# A minibinder against an Alphaproteobacteria antitoxin domain

The target was the Antitoxin Xre/MbcA/ParS-like toxin-binding domain-containing protein from Alphaproteobacteria.

Target sequence: MGDEKSDEQIVLDRVTPRFGSAEAAIKWFEEEPLPGLSGATAKQLVVQGRVREILDYIDAIDEGGYA

Starting binder: SRELLEEFKRLLVEEVIELLPELVDLSEEEVEKLKRELEEIAEKSESLKEALKGVVRRVREFVEKKVPEEEAKVAIAYVEMRAADVVFMYKKAQ

All structures, and every judgment that a change strengthened, weakened or preserved binding, came from computation rather than measurement.

## Binder helix 4 and the target's aromatic residues

We began with K49E/F88I, whose predicted binding underperformed the starting design, our first reference. Binder Phe88, on helix 4, had covered target Gly36, Leu37 and Tyr57; isoleucine reached only Tyr57. On helix 3, Glu49 lost lysine's faint touch on the target. The missing ring seemed the likelier cost, and the reference stayed.

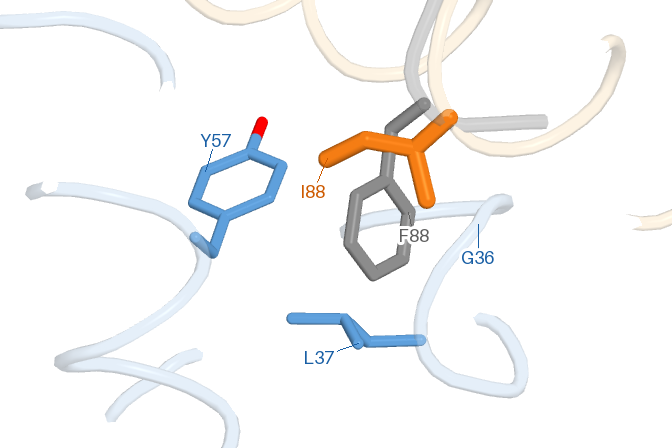
F88I beside target Gly36, Leu37 and Tyr57, with the old side chain gray, the new one orange and target residues blue. Only one of the repeated predictions is pictured each time, with dashes for its possible hydrogen bonds; the discussion ignores those that don't recur across predictions.

After A84F/V87M, the binder was predicted to hold on more loosely than the reference. Phe84 kept target Ile61 and reached Ala60 and Gly65, but gave up Tyr66, which Met87 also lost. New contacts from a bulky ring apparently could not make up for leaving that tyrosine.

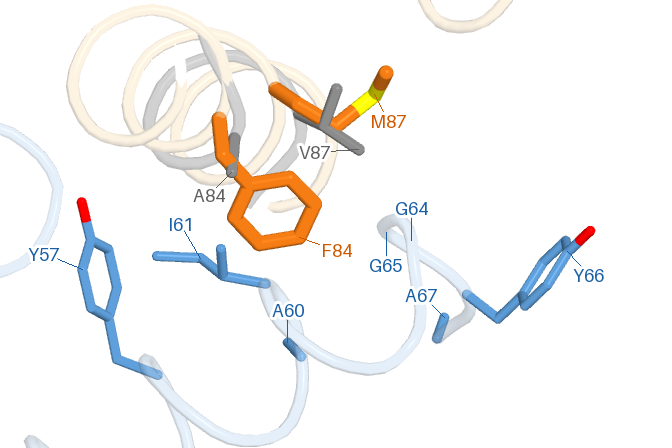
A84F/V87M near target Ala60, Ile61, Gly65 and Tyr66.

Introduced into the binder, A77W/V87Y/Y90F severely compromised predicted affinity. The complex could not be modelled reliably, so the new contacts were unknown. Binder Ala77 had nestled against target Arg18 and Phe19, Val87 had met Tyr66, and Tyr90 had no lasting partner. Crowding by tryptophan was one plausible cause.

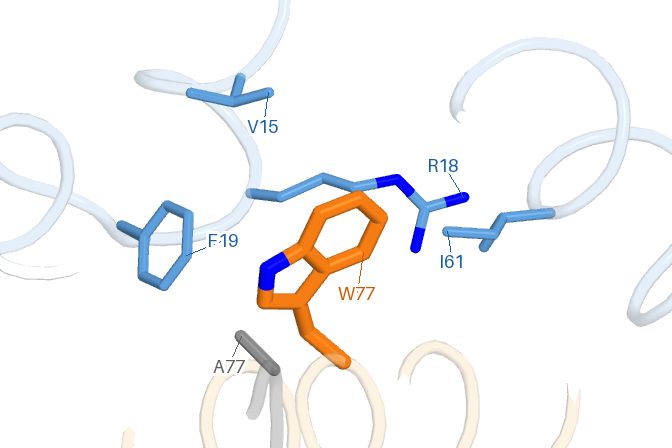
A77W near target Arg18 and Phe19.

With R82P/F88G, the complex was expected to be far less stable, and again no trustworthy arrangement emerged. The changes removed binder Arg82's salt bridge to target Glu32 and the Phe88 ring. Proline and glycine can both destabilize helices, so helix 4 itself may have suffered.

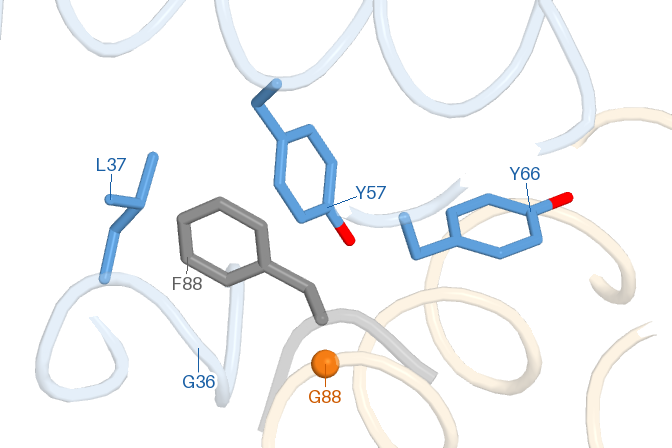
F88G near target Gly36, Leu37 and Tyr57.

## Around target Phe19 and Glu32

For K73R/M81L, the computed verdict was stabilizing. Binder Arg73 kept lysine's contacts with target Phe19 and Gly20 and added a hydrogen bond to the Pro17 backbone. Leu81, like methionine, lay against target Phe19, Trp28 and Ile61, perhaps fitting that hydrophobic patch with less flexibility to lose. Either could have helped, and the pair became the reference.

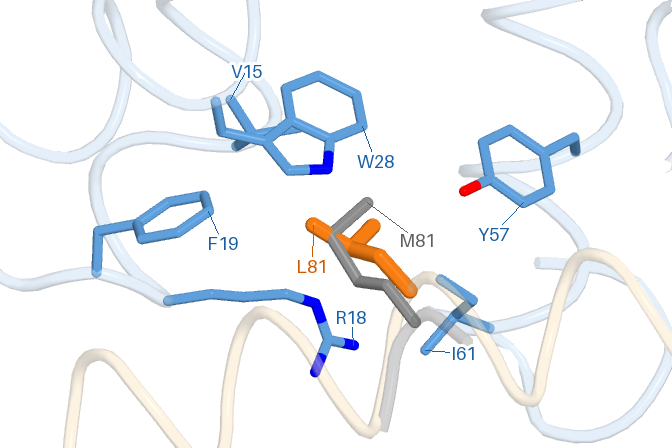
M81L among target Phe19, Trp28, Tyr57 and Ile61.

The E22R/K49N variant outperformed that reference in predicted binding and replaced it. On helix 1, binder Glu22 had lacked a steady partner, whereas arginine formed a salt bridge with target Glu32. Asn49 dropped lysine's glancing contacts with target Glu63 and Gly65. Better charge matching was a possible explanation, though neither change was tried alone.

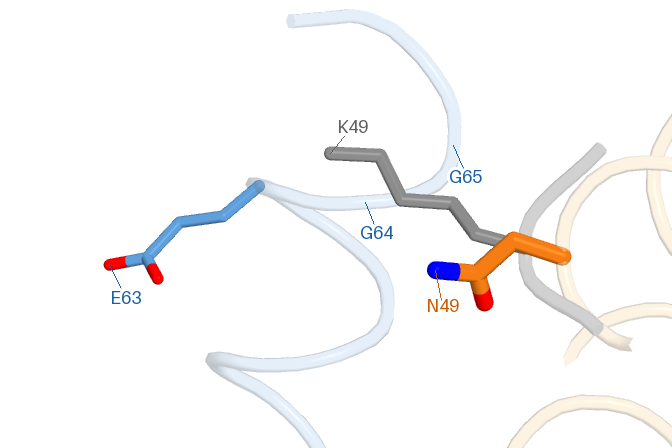
K49N near target Glu63, Gly64 and Gly65.

After K33E/V74A, the modelled grip was looser than the reference's. Binder position 33, on helix 2, had no lasting target contact with either residue. Val74 had rested against target Ala24, while alanine merely grazed Phe19, suggesting that it was too short to fill the space.

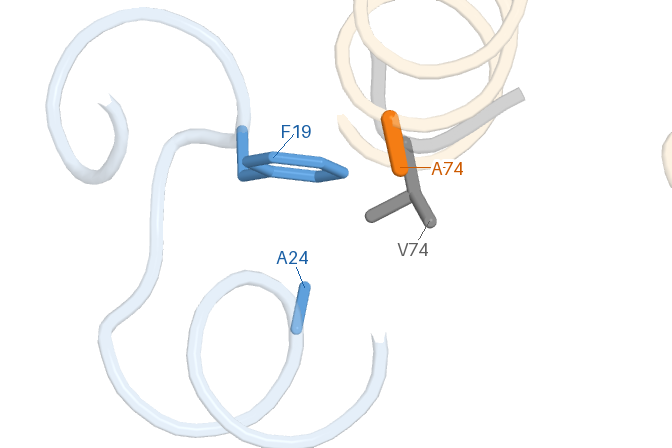
V74A beside target Phe19 and Ala24.

## Around target Tyr57 and Ile61

Introducing R82A/A84S/D85G greatly improved predicted affinity, and this became the reference. Binder Ser84 kept alanine's contact with target Ile61 and added hydrogen bonds to the backbone of Tyr57, Ile58, Ala60 and Ile61. Ala82 and Gly85 only brushed Tyr57, surrendering the old salt bridge to target Glu32 and hydrogen bond to Gly36.

Meanwhile, binder Glu15 reached target Pro35, and binder Leu52 reached Ile61. Smaller side chains may have let helix 4 settle closer, bringing the serine hydroxyl within range of the backbone, but the credit belonged to the set.

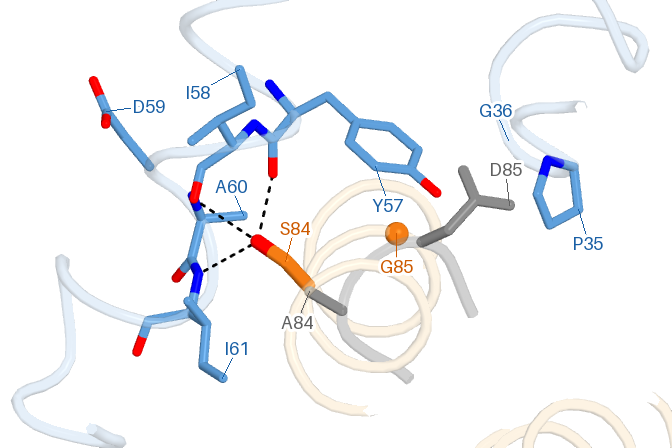
A84S/D85G near target Pro35, Gly36 and the stretch from Tyr57 to Ile61.

Once the binder acquired E15Y/S84E, the complex was expected to be much less stable. Tyr15, on helix 1, still met target Pro35. Glu84 still touched target Ile61 but lost serine's backbone hydrogen bonds. A long carboxylate cannot donate such bonds and was probably ill suited to this close approach.

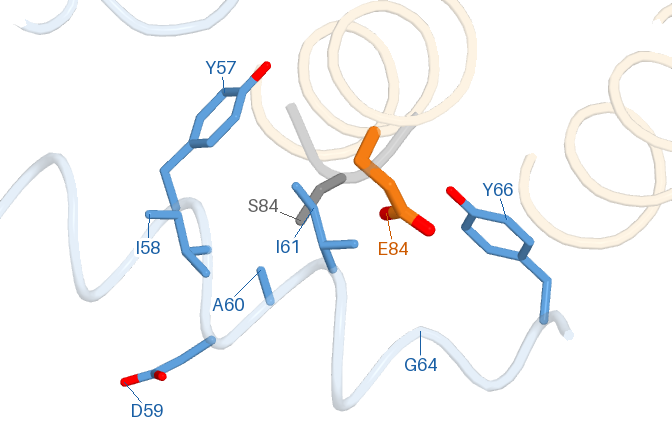
S84E beside the target stretch from Tyr57 to Ile61.

V74I/L81Y/A82G was computed to destabilize binding. Binder Ile74 kept target Ala24 but lost Phe19, and Gly82 made only faint contacts. Tyr81 touched more of the target than leucine had, yet binder Ser84 lost its hydrogen bonds to Tyr57 and Ile58. The larger ring may have displaced the helix.

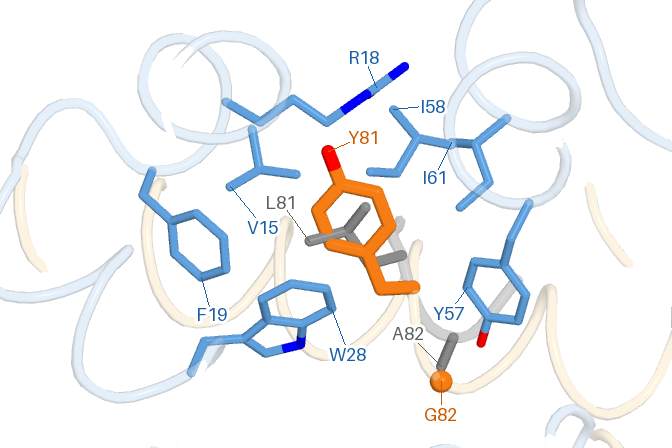
L81Y/A82G near target Val15, Phe19, Trp28, Tyr57 and Ile58.

The L19N/L81A variant fell far below the reference in predicted binding. Binder position 19 only grazed target Glu32, before and after. Leu81 had lain against target Val15, Arg18, Phe19, Trp28 and Ile58; of these, alanine kept just Trp28. Binder Arg73 also lost its backbone hydrogen bonds. An underfilled hydrophobic pocket was the likely explanation.

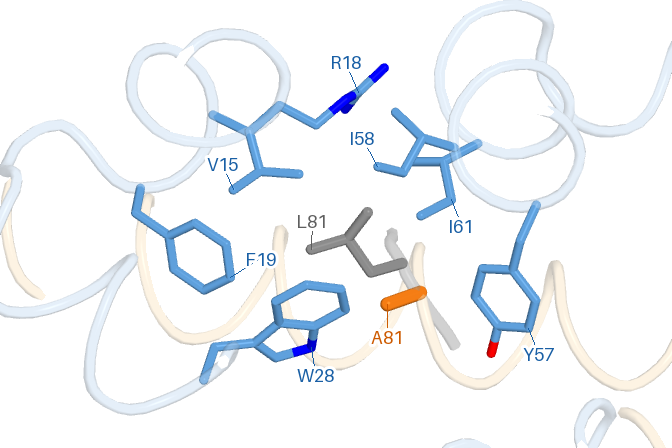
L81A facing target Val15, Arg18, Phe19, Trp28 and Ile58.

## The flanks of the interface

After R22L/R73V, the binder was predicted to hold about as tightly as the reference, which we kept. Leu22 lost the salt bridge to target Glu32. Val73 retained target Phe19 but lost the hydrogen bonds to Pro17 and Arg18. These polar contacts apparently added little here, a reason not to credit the earlier gains to the arginines alone.

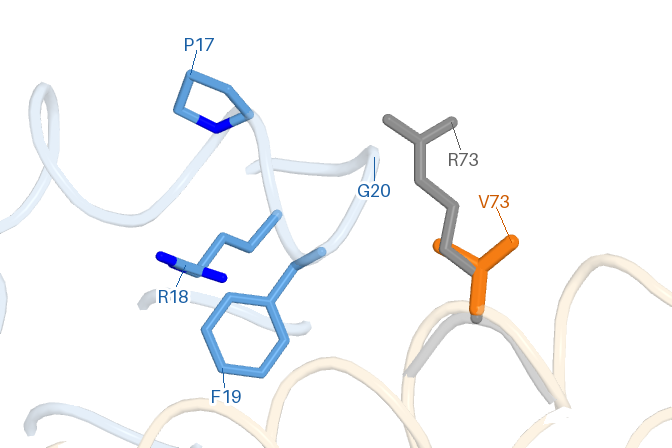
R73V near target Pro17, Arg18, Phe19 and Gly20.

Introducing R22K/Y78F conserved predicted affinity, and the reference stood. Binder Lys22 maintained the salt bridge to target Glu32. Phe78 preserved tyrosine's contacts with target Phe19, Trp28 and Glu32 and added Lys27, suggesting that the hydroxyl was dispensable.

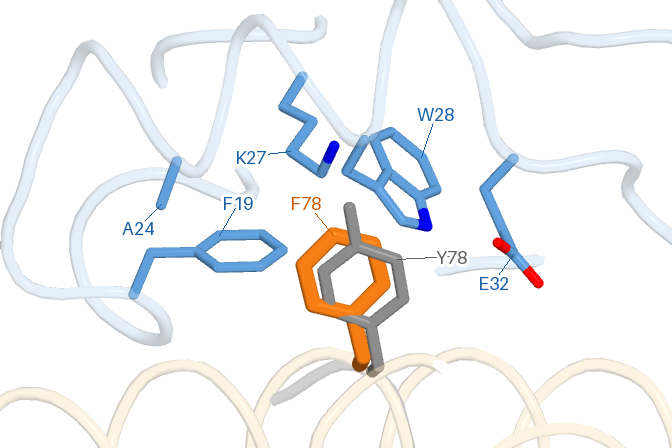
Y78F beside target Phe19, Lys27, Trp28 and Glu32.

With L52I/K53Q on helix 3, the complex was expected to be about as stable as before, so neither change was adopted. Binder Ile52 met target Ile61 just as leucine had. Gln53 lost lysine's contact with target Tyr66, apparently a minor one.

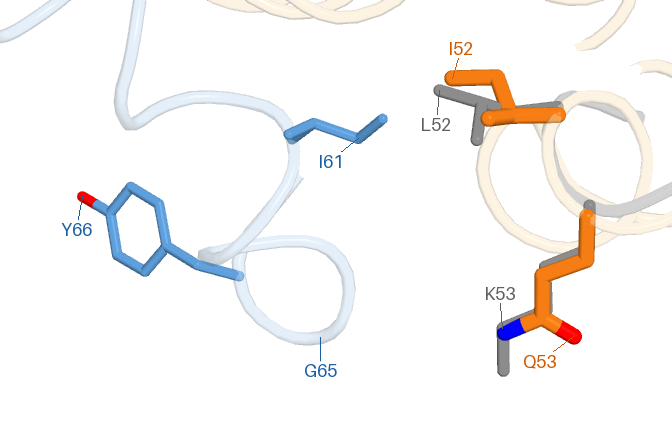
L52I/K53Q near target Ile61, Gly65 and Tyr66.

## Target Trp28, Tyr57 and Tyr66

The computed verdict on L19F/L81V was destabilizing. Binder Phe19 made fuller contact with target Glu32. Val81, however, lay against only target Trp28 and Tyr57, losing Val15, Arg18, Phe19 and Ile58. Like alanine, valine seemed too short for the pocket.

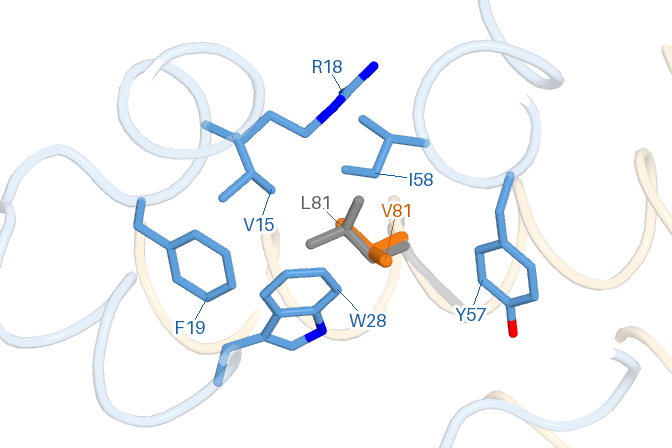
L81V facing target Val15, Phe19, Trp28, Tyr57 and Ile58.

The Y78M/F88I variant badly underperformed the reference in predicted binding. Binder Met78 kept the same target partners, though without a flat ring. Ile88 held Tyr57 but lost target Leu37 and Asp56, and binder Ser84 lost some hydrogen bonds. This echoed the first step, although either missing ring could have mattered.

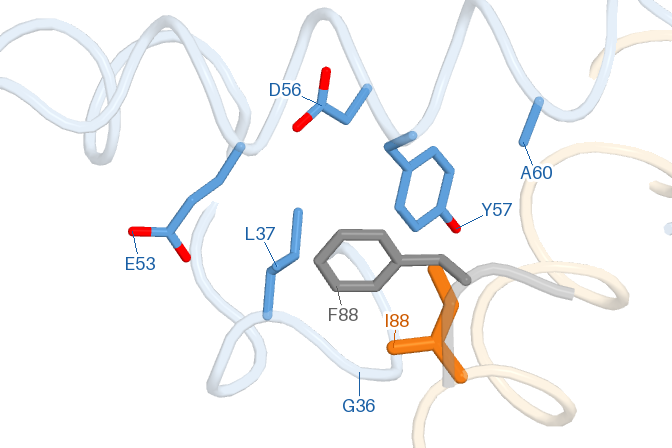
F88I near target Leu37, Asp56 and Tyr57.

After N49S/S84A/F88Y, the modelled hold was looser than the reference's. Binder Ser49 only skimmed target Tyr66, and Ala84 lacked serine's backbone hydrogen bonds. Tyr88 kept target Tyr57 but lost Leu37 and Asp56, so an aromatic ring alone did not reproduce phenylalanine's fit. Any of these losses could have contributed.

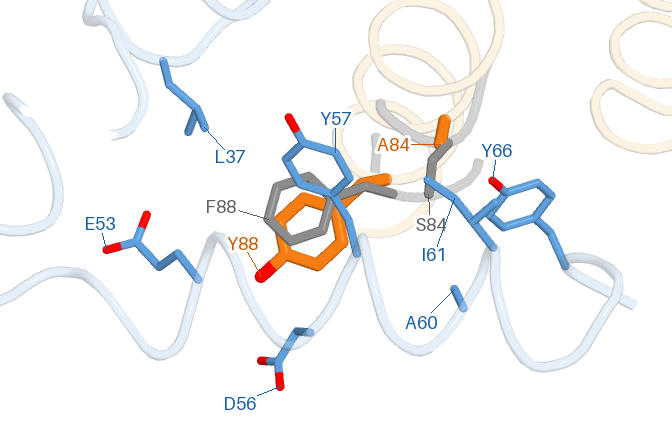
F88Y/S84A near target Leu37, Asp56, Tyr57, Ala60 and Ile61.

Introducing N49F/V87G left predicted affinity about the same, and the reference stayed. Binder Phe49 kept target Tyr66 and added Gly64, while Gly87 retained only a trace of valine's contacts with Ala60 and Tyr66. The effects may have cancelled, or both may have been small.

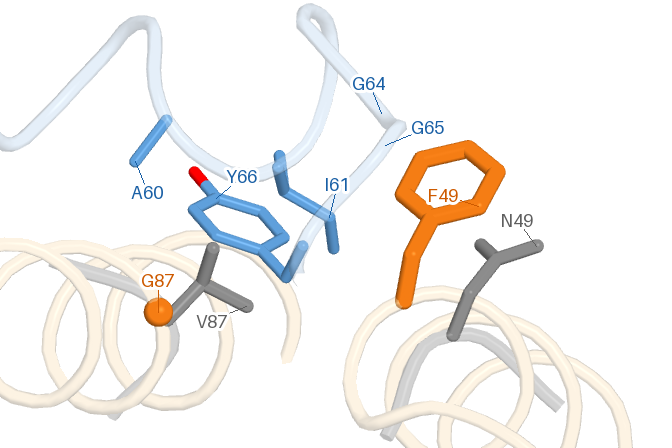
N49F/V87G near target Ala60, Gly64 and Tyr66.

## What this target wants from a binder

The best design was the reference from the eighth step, predicted to bind far better than the start. It carried E22R/K49N/K73R/M81L/R82A/A84S/D85G.

Final binder: SRELLEEFKRLLVEEVIELLPRLVDLSEEEVEKLKRELEEIAEKSESLNEALKGVVRRVREFVEKKVPEEEARVAIAYVELAASGVVFMYKKAQ

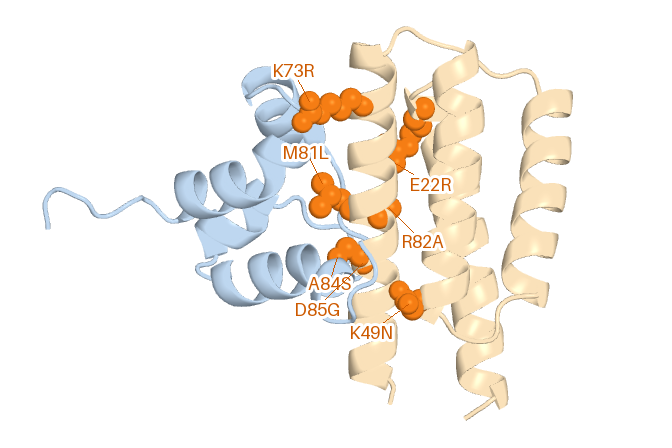
The final complex, with the target pale blue, the binder pale orange and side chains that differ from the start as orange spheres.

The predictions favored an interface carried by binder helix 4, though changes always came in groups, leaving individual preferences as inferences. They favored leucine at 81 to fill the pocket around target Phe19 and Trp28, serine at 84 to bond with the backbone from Tyr57 to Ile61, and phenylalanine at 88 against Leu37 and Tyr57. Small residues at 82 and 85 went well with that serine. Along the target's Phe19 face, they favored valine at 74, alanine at 77 and an aromatic ring at 78.

Binder positions 22, 49, 52, 53 and 73 appeared more forgiving. The predictions argued against proline within helix 4, bulk at 77, a large or acidic residue at 84, shrinking or enlarging Leu81, and replacing Phe88.